# Fitting a helical minibinder to a DUF721 protein

A surface that mixes oily and charged side chains poses an awkward problem: a binder must cover the hydrocarbon without stripping water from polar groups that have no other partner. The target here, a bacterial DUF721 domain-containing protein, offered such a site, with helices rich in leucine and bordered by lysines, glutamines, acidic residues and a tyrosine.

Target sequence: MKLNQQLNLKEVLLAALKSKLNSSDYCALLLYEKWESICGKEISEKTKPKSLYKNVLTVSVENPVLIFELGFIKNEFITKINEFFSSEINGLHLDKTIKIKNIRFVNK

The starting design was a 64-residue minibinder with three helices.

Starting sequence: SRLLRAYDNLARVVVEHPGDPALIDRALNDQVDALAARFPIDKADTKAALQREIDRSVEEQRNQ

This is the structural model for those sequences.
């Protein structure tokens, strides 16, 4: 019961921020909150979204070998993130669709 | 991250300690500060918006 109340409150609090952030920043916030659901548990445990600026997502990555490996699937990753944004934007009735153009992987 | 931890903590504190306004206020300030560190927000206006939803949640819990 309390976990359900906590999850419901989190969603209400997140929704309350919609009018306090521009569309791009709100989408970035949703990306940060939903990162595991977008990229899966394995990747989310070893990465963090750091910033979204001018349609470039910066992602910190735990080690250089993983940076190299993610580079090979970058376009698939971009597609998955943009599918998330399209789905969330439609559900939220936002004025603008945001799409990332690229990902910059950095070592943490 | 700071933002993710502050966000989770605020929801947890409100649900687990609805009768502790000082604890809730500390968690709320942490959330607002974490947001302001990453996004250009009006801190007072944003805090007020979040506070309204927190107050609604506390009242709902009281009426259960």
């Amino acid at each position: 019961m309390k976990l359900n109340q906590q999850l419901n409150l989190k969603e209400v609090l997140l929704a309350a921020l919609k009018s306090k952030l521009n569309s791009s920043d709100y989408c970035a916030l949703l990306l940060y909150e939903k990162w595991e659901s977008i990229c899966g548990k394995e990747i989310s445990e070893k990465t963090k979204p750091k910033s979204l600026y001018k349609n470039v997502l910066t992602v910190s990555v735990e080690n250089p070998v993983l940076i190299f490996e993610l580079g090979f699937i970058k376009n698939e990753f971009i597609t998955k993130i943009n599918e998330f944004f399209s789905s969330e934007i439609n559900g939220l009735h936002l004025d603008k669709t945001i799409k990332i153009k690229n990902i910059r992987f950095v070592n943490k | 991250s700071r933002l993710l931890r502050a966000y989770d903590n605020l929801a947890r504190v409100v649900v687990e300690h609805p009768g502790d306004p000082a604890l809730i206020d500390r968690a709320l300030n942490d959330q607002v500060d974490a947001l302001a560190a990453r996004f250009p927000i009006d801190k007072a206006d944003t805090k007020a918006a979040l506070q309204r939803e927190i107050d609604r949640s506390v009242e709902e819990q009281r009426n259960q």

Each trial altered the best design so far, called the current lead, and was compared with it. All structures, and every gain, loss or lack of change described here, were estimated by computation rather than measured.

## Helix 1 and the target's N-terminal helix

In trial 1, Tyr7→Phe made predicted binding stronger. The binder's Tyr7, in helix 1, had lain against the target's Lys10, Leu13, Leu14 and Glu33 and formed hydrogen bonds to the backbone of Lys10 and Leu14. Phenylalanine gave up those bonds, kept all four neighbours and also reached target Leu17, while binder Ala11 gained a contact with target Gln6. The hydroxyl may not have repaid the cost of leaving water for such hydrophobic surroundings. The Phe7 design became the current lead.

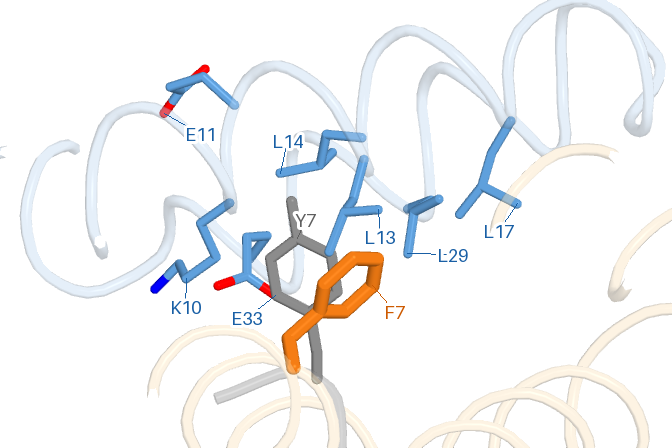
Tyr7→Phe beside target Lys10, Leu13, Leu14, Leu17 and Glu33, with the old side chain in gray, the new one in orange and target residues in blue. Throughout, dashed lines are the polar contacts of just the one model drawn; only those that persist from model to model count as bonds in the text.

Trial 2, Glu16→Ser, left predicted binding about the same. Farther along helix 1, the glutamate had formed a hydrogen bond with target Gln6, whereas the shorter serine only grazed target Lys2. That bond appeared dispensable, as polar contacts often are when water can replace them. The substitution was not kept.

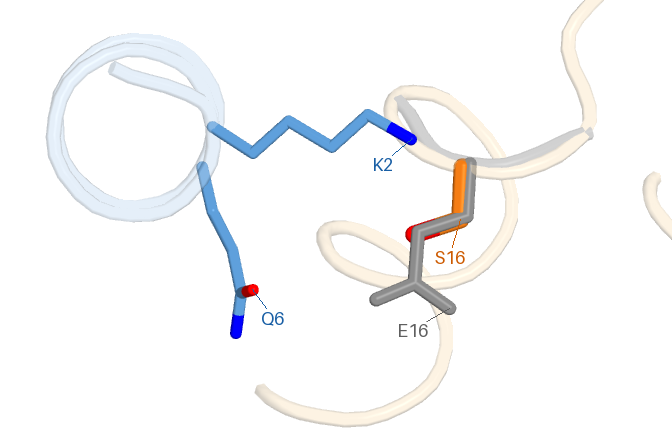
Glu16→Ser with target Lys2 and Gln6.

## Helices 1 and 2, from target Leu9 to Tyr32

Leu10→Met + Arg38→Trp, in trial 3, gave a poorer predicted binder. In helix 1, methionine rested against target Leu13 just as leucine had. In helix 2, Arg38 had leaned on target Tyr32 and donated a hydrogen bond to the backbone of target Pro49. Tryptophan retained Tyr32 and added target Lys48 but lost the bond. The contacts changed more at position 38, although this pair alone could not show which substitution was responsible. Both were dropped.

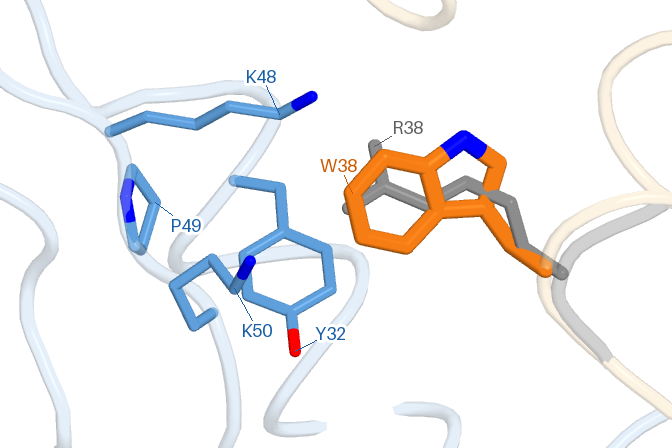
Arg38→Trp near target Tyr32, Lys48, Pro49 and Lys50.

With Arg38→Lys in trial 4, the design ranked level with the current lead. Lysine still lay against target Tyr32 but made no bond to the Pro49 backbone. That hydrogen bond therefore seemed unnecessary, at least when the side chain remained long, flexible and positively charged. Arg38 stayed.

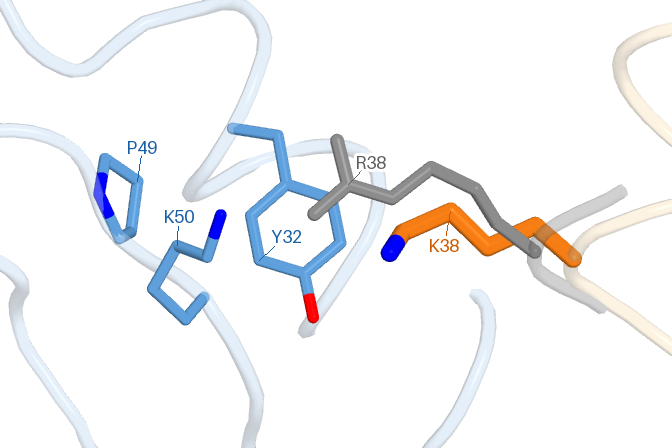
Arg38→Lys alongside target Tyr32, Pro49 and Lys50.

Trial 5 combined Phe7→Tyr + Val14→Met, and predicted binding was far weaker. In the current lead, binder Phe7 touched target Lys10, Leu13, Leu14, Leu17 and Glu33, while binder Val14, two turns along helix 1, met target Leu9. The variant could not be placed reliably on the target, so its contacts were unknown. Tyrosine had already ranked below phenylalanine, and the longer methionine might have crowded Leu9, but their shares could not be separated. Neither was retained.

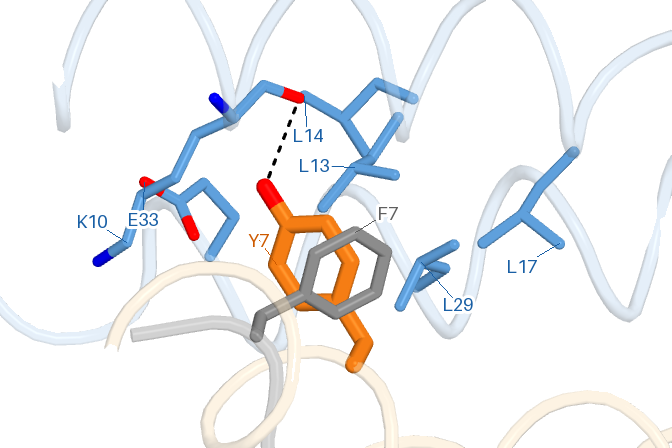
Phe7→Tyr among target Lys10, Leu13, Leu14, Leu17 and Glu33.

Trial 6 combined Leu4→Arg + Gln31→Tyr, and the design ranked higher. Early in helix 1, Leu4 had rested against target Glu33, whereas arginine only brushed Tyr32 and Glu33. In helix 2, Gln31 had lacked a consistent partner, but tyrosine reached target Leu17. Binder Ile41 also gained a contact with target Leu21. Meanwhile, binder Leu3 left target Leu29, binder Phe7 left target Leu17, and binder Glu16 lost its bond to target Gln6.

An aromatic ring beside a leucine and a positive charge near a glutamate were both plausible benefits, but neither was tested alone. Both substitutions joined Phe7 in the current lead.

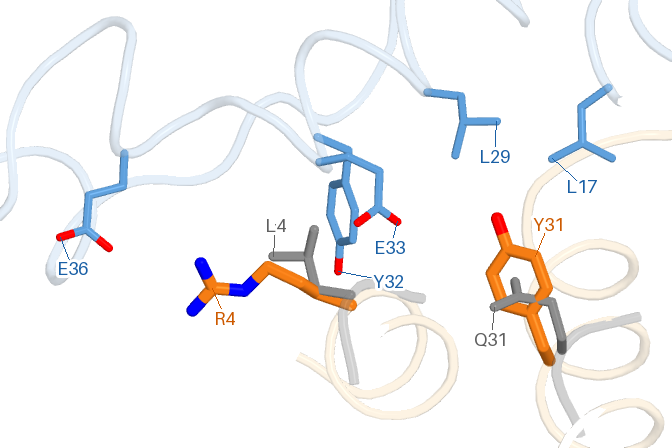
Leu4→Arg + Gln31→Tyr with target Leu17, Leu29, Tyr32, Glu33 and Glu36.

Ala11→Gly, in trial 7, made no appreciable difference to predicted binding. The alanine, midway along helix 1, had sat against target Gln6 and Lys10, while glycine made only glancing contact with these and Leu9. Binder Asp8 gained a backbone hydrogen bond to target Gln6, and binder Gln64 bonded to target Gln5, but binder Arg12 lost its contact with Gln6. These shifts may have balanced the missing methyl group. The current lead kept alanine.

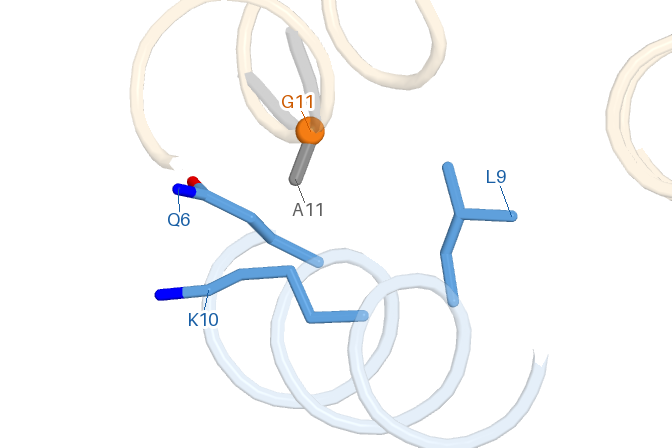
Ala11→Gly facing target Gln6, Leu9 and Lys10.

Trial 8 introduced Arg38→Trp alone, a substitution expected to hurt binding. In the current lead, arginine touched target Tyr32 and bonded to the backbone of target Pro49 and Lys50. Tryptophan lost those interactions and settled against Lys48 and Lys50. Since lysine had been tolerated without a backbone bond, the likelier problem was the loss of positive charge or the bulk of a rigid ring. Arginine was again retained.

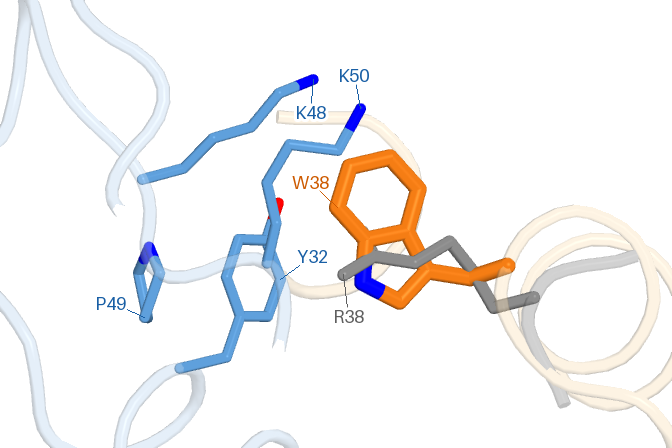
Arg38→Trp beside target Tyr32, Lys48, Pro49 and Lys50.

## The binder's three helices across the leucine-rich face

In trial 9, Asp30→Glu + Glu53→Lys produced a comparable predicted binder. Neither acid at position 30, in helix 2, made lasting contact with the target. In helix 3, Glu53 had touched target Val12, and lysine touched both Val12 and Ala16. Tolerance of a reversed charge suggested that this contact relied on the hydrocarbon stem common to both side chains. The current lead was unchanged.

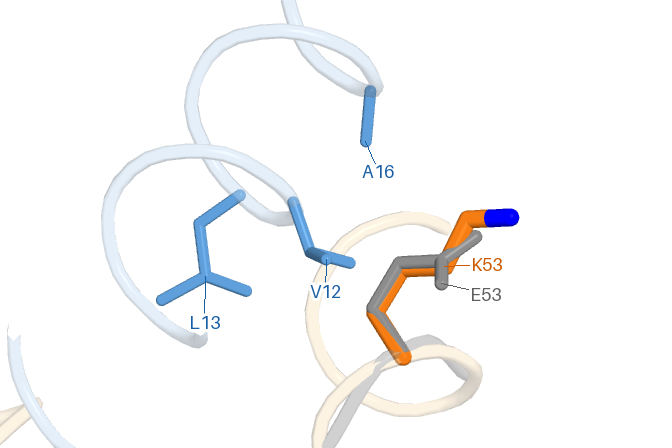
Glu53→Lys near target Val12, Leu13 and Ala16.

Predicted binding held steady in trial 10, with Phe7→Leu + Glu16→Met. Leucine met the same target residues as phenylalanine: Lys10, Leu13, Leu14 and Glu33. Methionine lay against target Lys2, whereas glutamate had only skimmed Gln6. Binder Phe39 also gained target Tyr32, and binder Asp8 no longer sat close to the like-charged target Glu33. An aromatic ring thus seemed optional at position 7, though the two substitutions could have offset each other. Neither was carried forward.

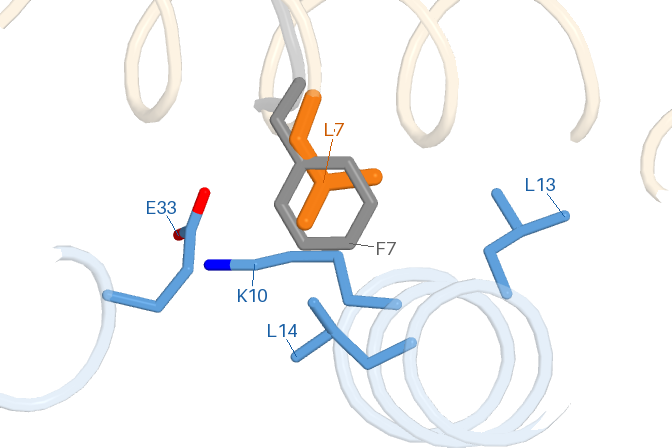
Phe7→Leu with target Lys10, Leu13, Leu14 and Glu33.

Leu3→Tyr, in trial 11, ranked about the same as the current lead. Near the start of helix 1, both side chains rested against target Tyr32. The ring and hydroxyl found no additional partner, consistent with the neutral result, and Leu3 remained.

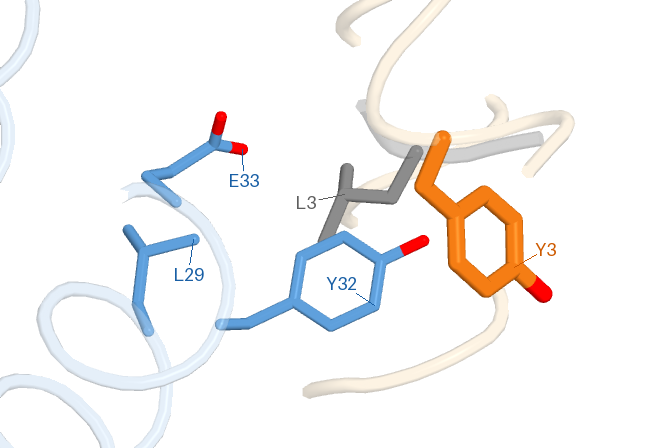
Leu3→Tyr next to target Leu29, Tyr32 and Glu33.

Trial 12, Leu50→Gln, gave a far poorer predicted binder. From helix 3, Leu50 had bridged target Leu13 and Leu17, which lay one helical turn apart. No trustworthy arrangement of the complex emerged for the variant. Glutamine is close to leucine in size, so the probable cause was polarity: an amide between two leucine side chains would lose water without gaining hydrogen bonds. The substitution was rejected.

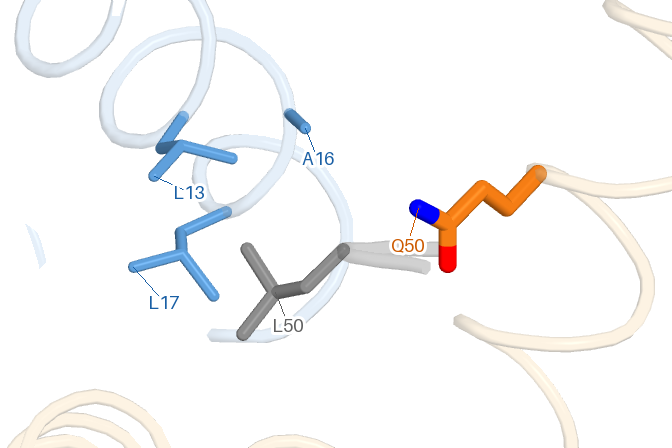
Leu50→Gln laid onto the earlier design's pose, with target Leu13, Ala16 and Leu17.

In trial 13, Leu35→Ile + Leu50→Tyr ranked far lower. Leu35, in helix 2, had touched target Leu17 and Leu29, but isoleucine reached only Leu17. Tyrosine at position 50 kept target Leu13 and Leu17, added Ala16 and bonded to the Leu13 backbone. Elsewhere, binder Tyr31 lost target Leu17, and binder Arg52 moved away from the like-charged target Lys20.

The tyrosine's added contacts did not amount to a better fit. Its bulk, the different branching of isoleucine, or both may have disturbed the packing around Leu17. Both leucines stayed in the current lead.

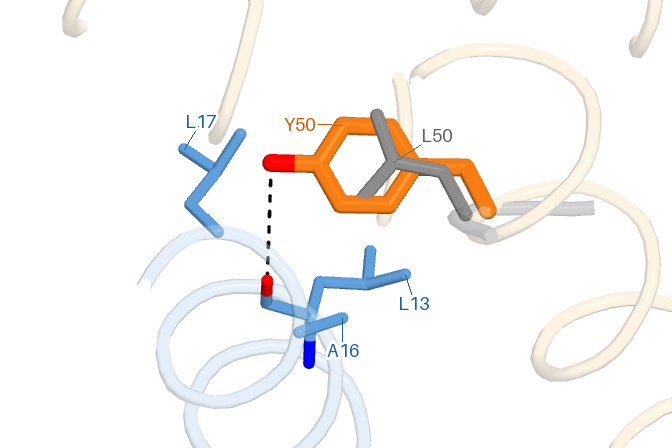
Leu50→Tyr against target Leu13, Ala16 and Leu17.

## The start of helix 1 and target Tyr32

Phe7→Thr, in trial 14, yielded a better predicted binder. Phenylalanine had touched target Lys10, Leu13, Leu14 and Glu33, while the small threonine kept only Lys10, so the local contacts did not explain the gain. Nearby, however, binder Arg4 now lay against target Tyr32 and formed a backbone hydrogen bond to it, and binder Asp8 was no longer close to target Glu33.

A smaller residue may have let the start of helix 1 settle against Tyr32. Separating the two acids was a less convincing explanation by itself, since that had also happened in neutral trial 10. Thr7 replaced Phe7 in the current lead.

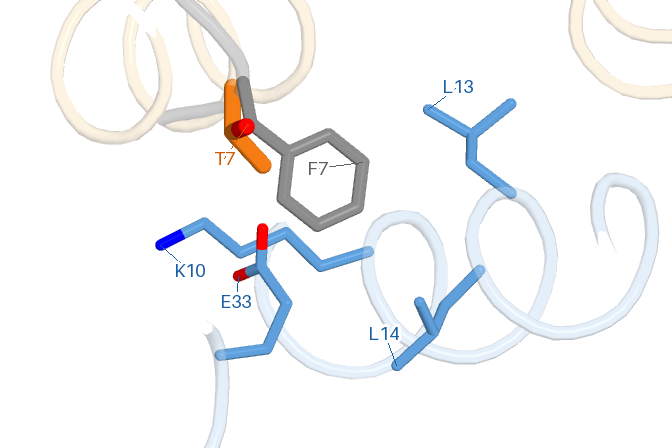
Phe7→Thr beside target Lys10, Leu13, Leu14 and Glu33.

Trial 15, Leu3→Ile, made predicted binding weaker. Leucine had rested on target Tyr32, whereas isoleucine met Leu29 and Glu33 instead. Binder Ser1 and Arg4 lost their hydrogen bonds with Tyr32. A new salt bridge from Arg4 to target Glu36 and a bond from binder Arg38 to the target Lys50 backbone apparently did not compensate. Branching close to the backbone may have repositioned this end of the helix, and the substitution was discarded.

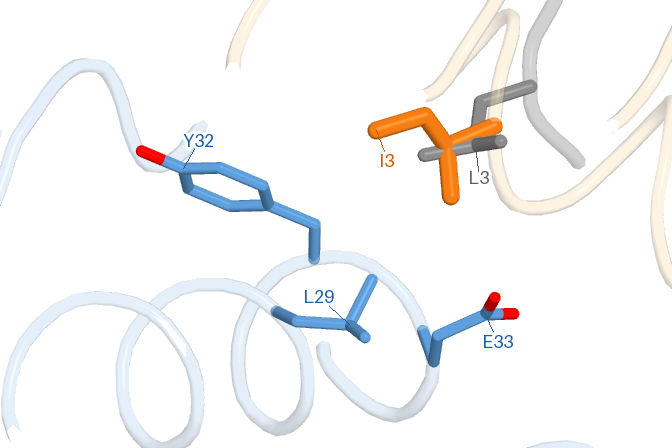
Leu3→Ile with target Leu29, Tyr32 and Glu33.

With Leu3→Trp in trial 16, the design ranked lower. Tryptophan preserved leucine's contact with target Tyr32, added Leu29 and bonded to Glu33, while binder Arg38 gained a hydrogen bond to Tyr32. Yet binder Arg4 lost both its packing against Tyr32 and its backbone bond to that residue. Isoleucine had also cost that bond, suggesting that position 3 mattered partly through its neighbour. Tyrosine had been tolerated, but in an earlier lead that lacked the bond. Leu3 was kept.

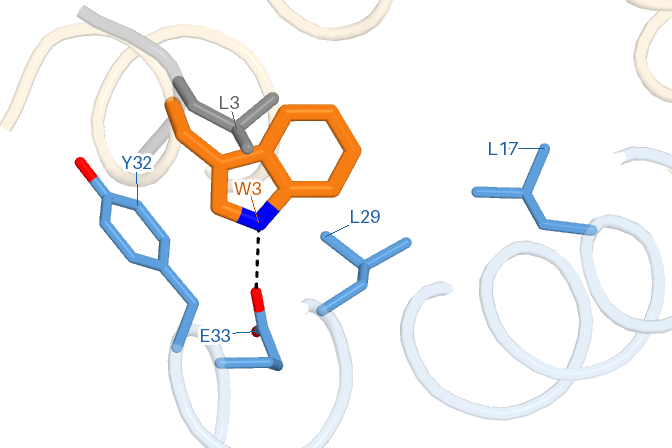
Leu3→Trp among target Leu17, Leu29, Tyr32 and Glu33.

## The interface as a whole

The best design overall came from trial 14 and differed from the start by Leu4→Arg + Tyr7→Thr + Gln31→Tyr. It ranked far higher than the starting design, and its interface was predicted with confidence, although Tyr31 was no longer among its steady contacts.

Final sequence: SRLRRATDNLARVVVEHPGDPALIDRALNDYVDALAARFPIDKADTKAALQREIDRSVEEQRNQ

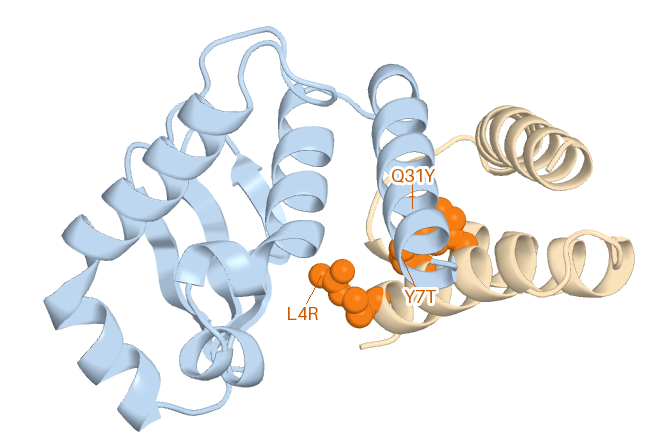
The whole final complex, with the target in pale blue, the binder in pale orange and the side chains that differ from the start as orange spheres.

The predictions favored a closely fitted hydrophobic centre. Binder Leu50 covered target Leu13 and Leu17, supported by binder Leu35 on Leu17 and Leu29, binder Leu10 on Leu13, and binder Val14 on Leu9. The evidence was clearest for Leu50, since the others were changed only in pairs. The binder's loop residues Phe39 and Ile41 covered target Leu21, and its Asp8 and Asp45 formed salt bridges with target Lys10 and Lys20, respectively, though none of these four was varied.

Around target Tyr32 and Glu33, the predictions favored leucine at binder position 3, a small threonine at 7, a flexible positive side chain at 38, and arginine at 4, which arrived together with tyrosine at 31. Positions 11, 16, 30 and 53 tolerated the substitutions tried. The predictions argued against a polar amide at 50, the pairing of Ile35 with Tyr50 or of Tyr7 with Met14, tryptophan at 38, and isoleucine or tryptophan at 3, where new local contacts came at the expense of a neighbour's hold on Tyr32.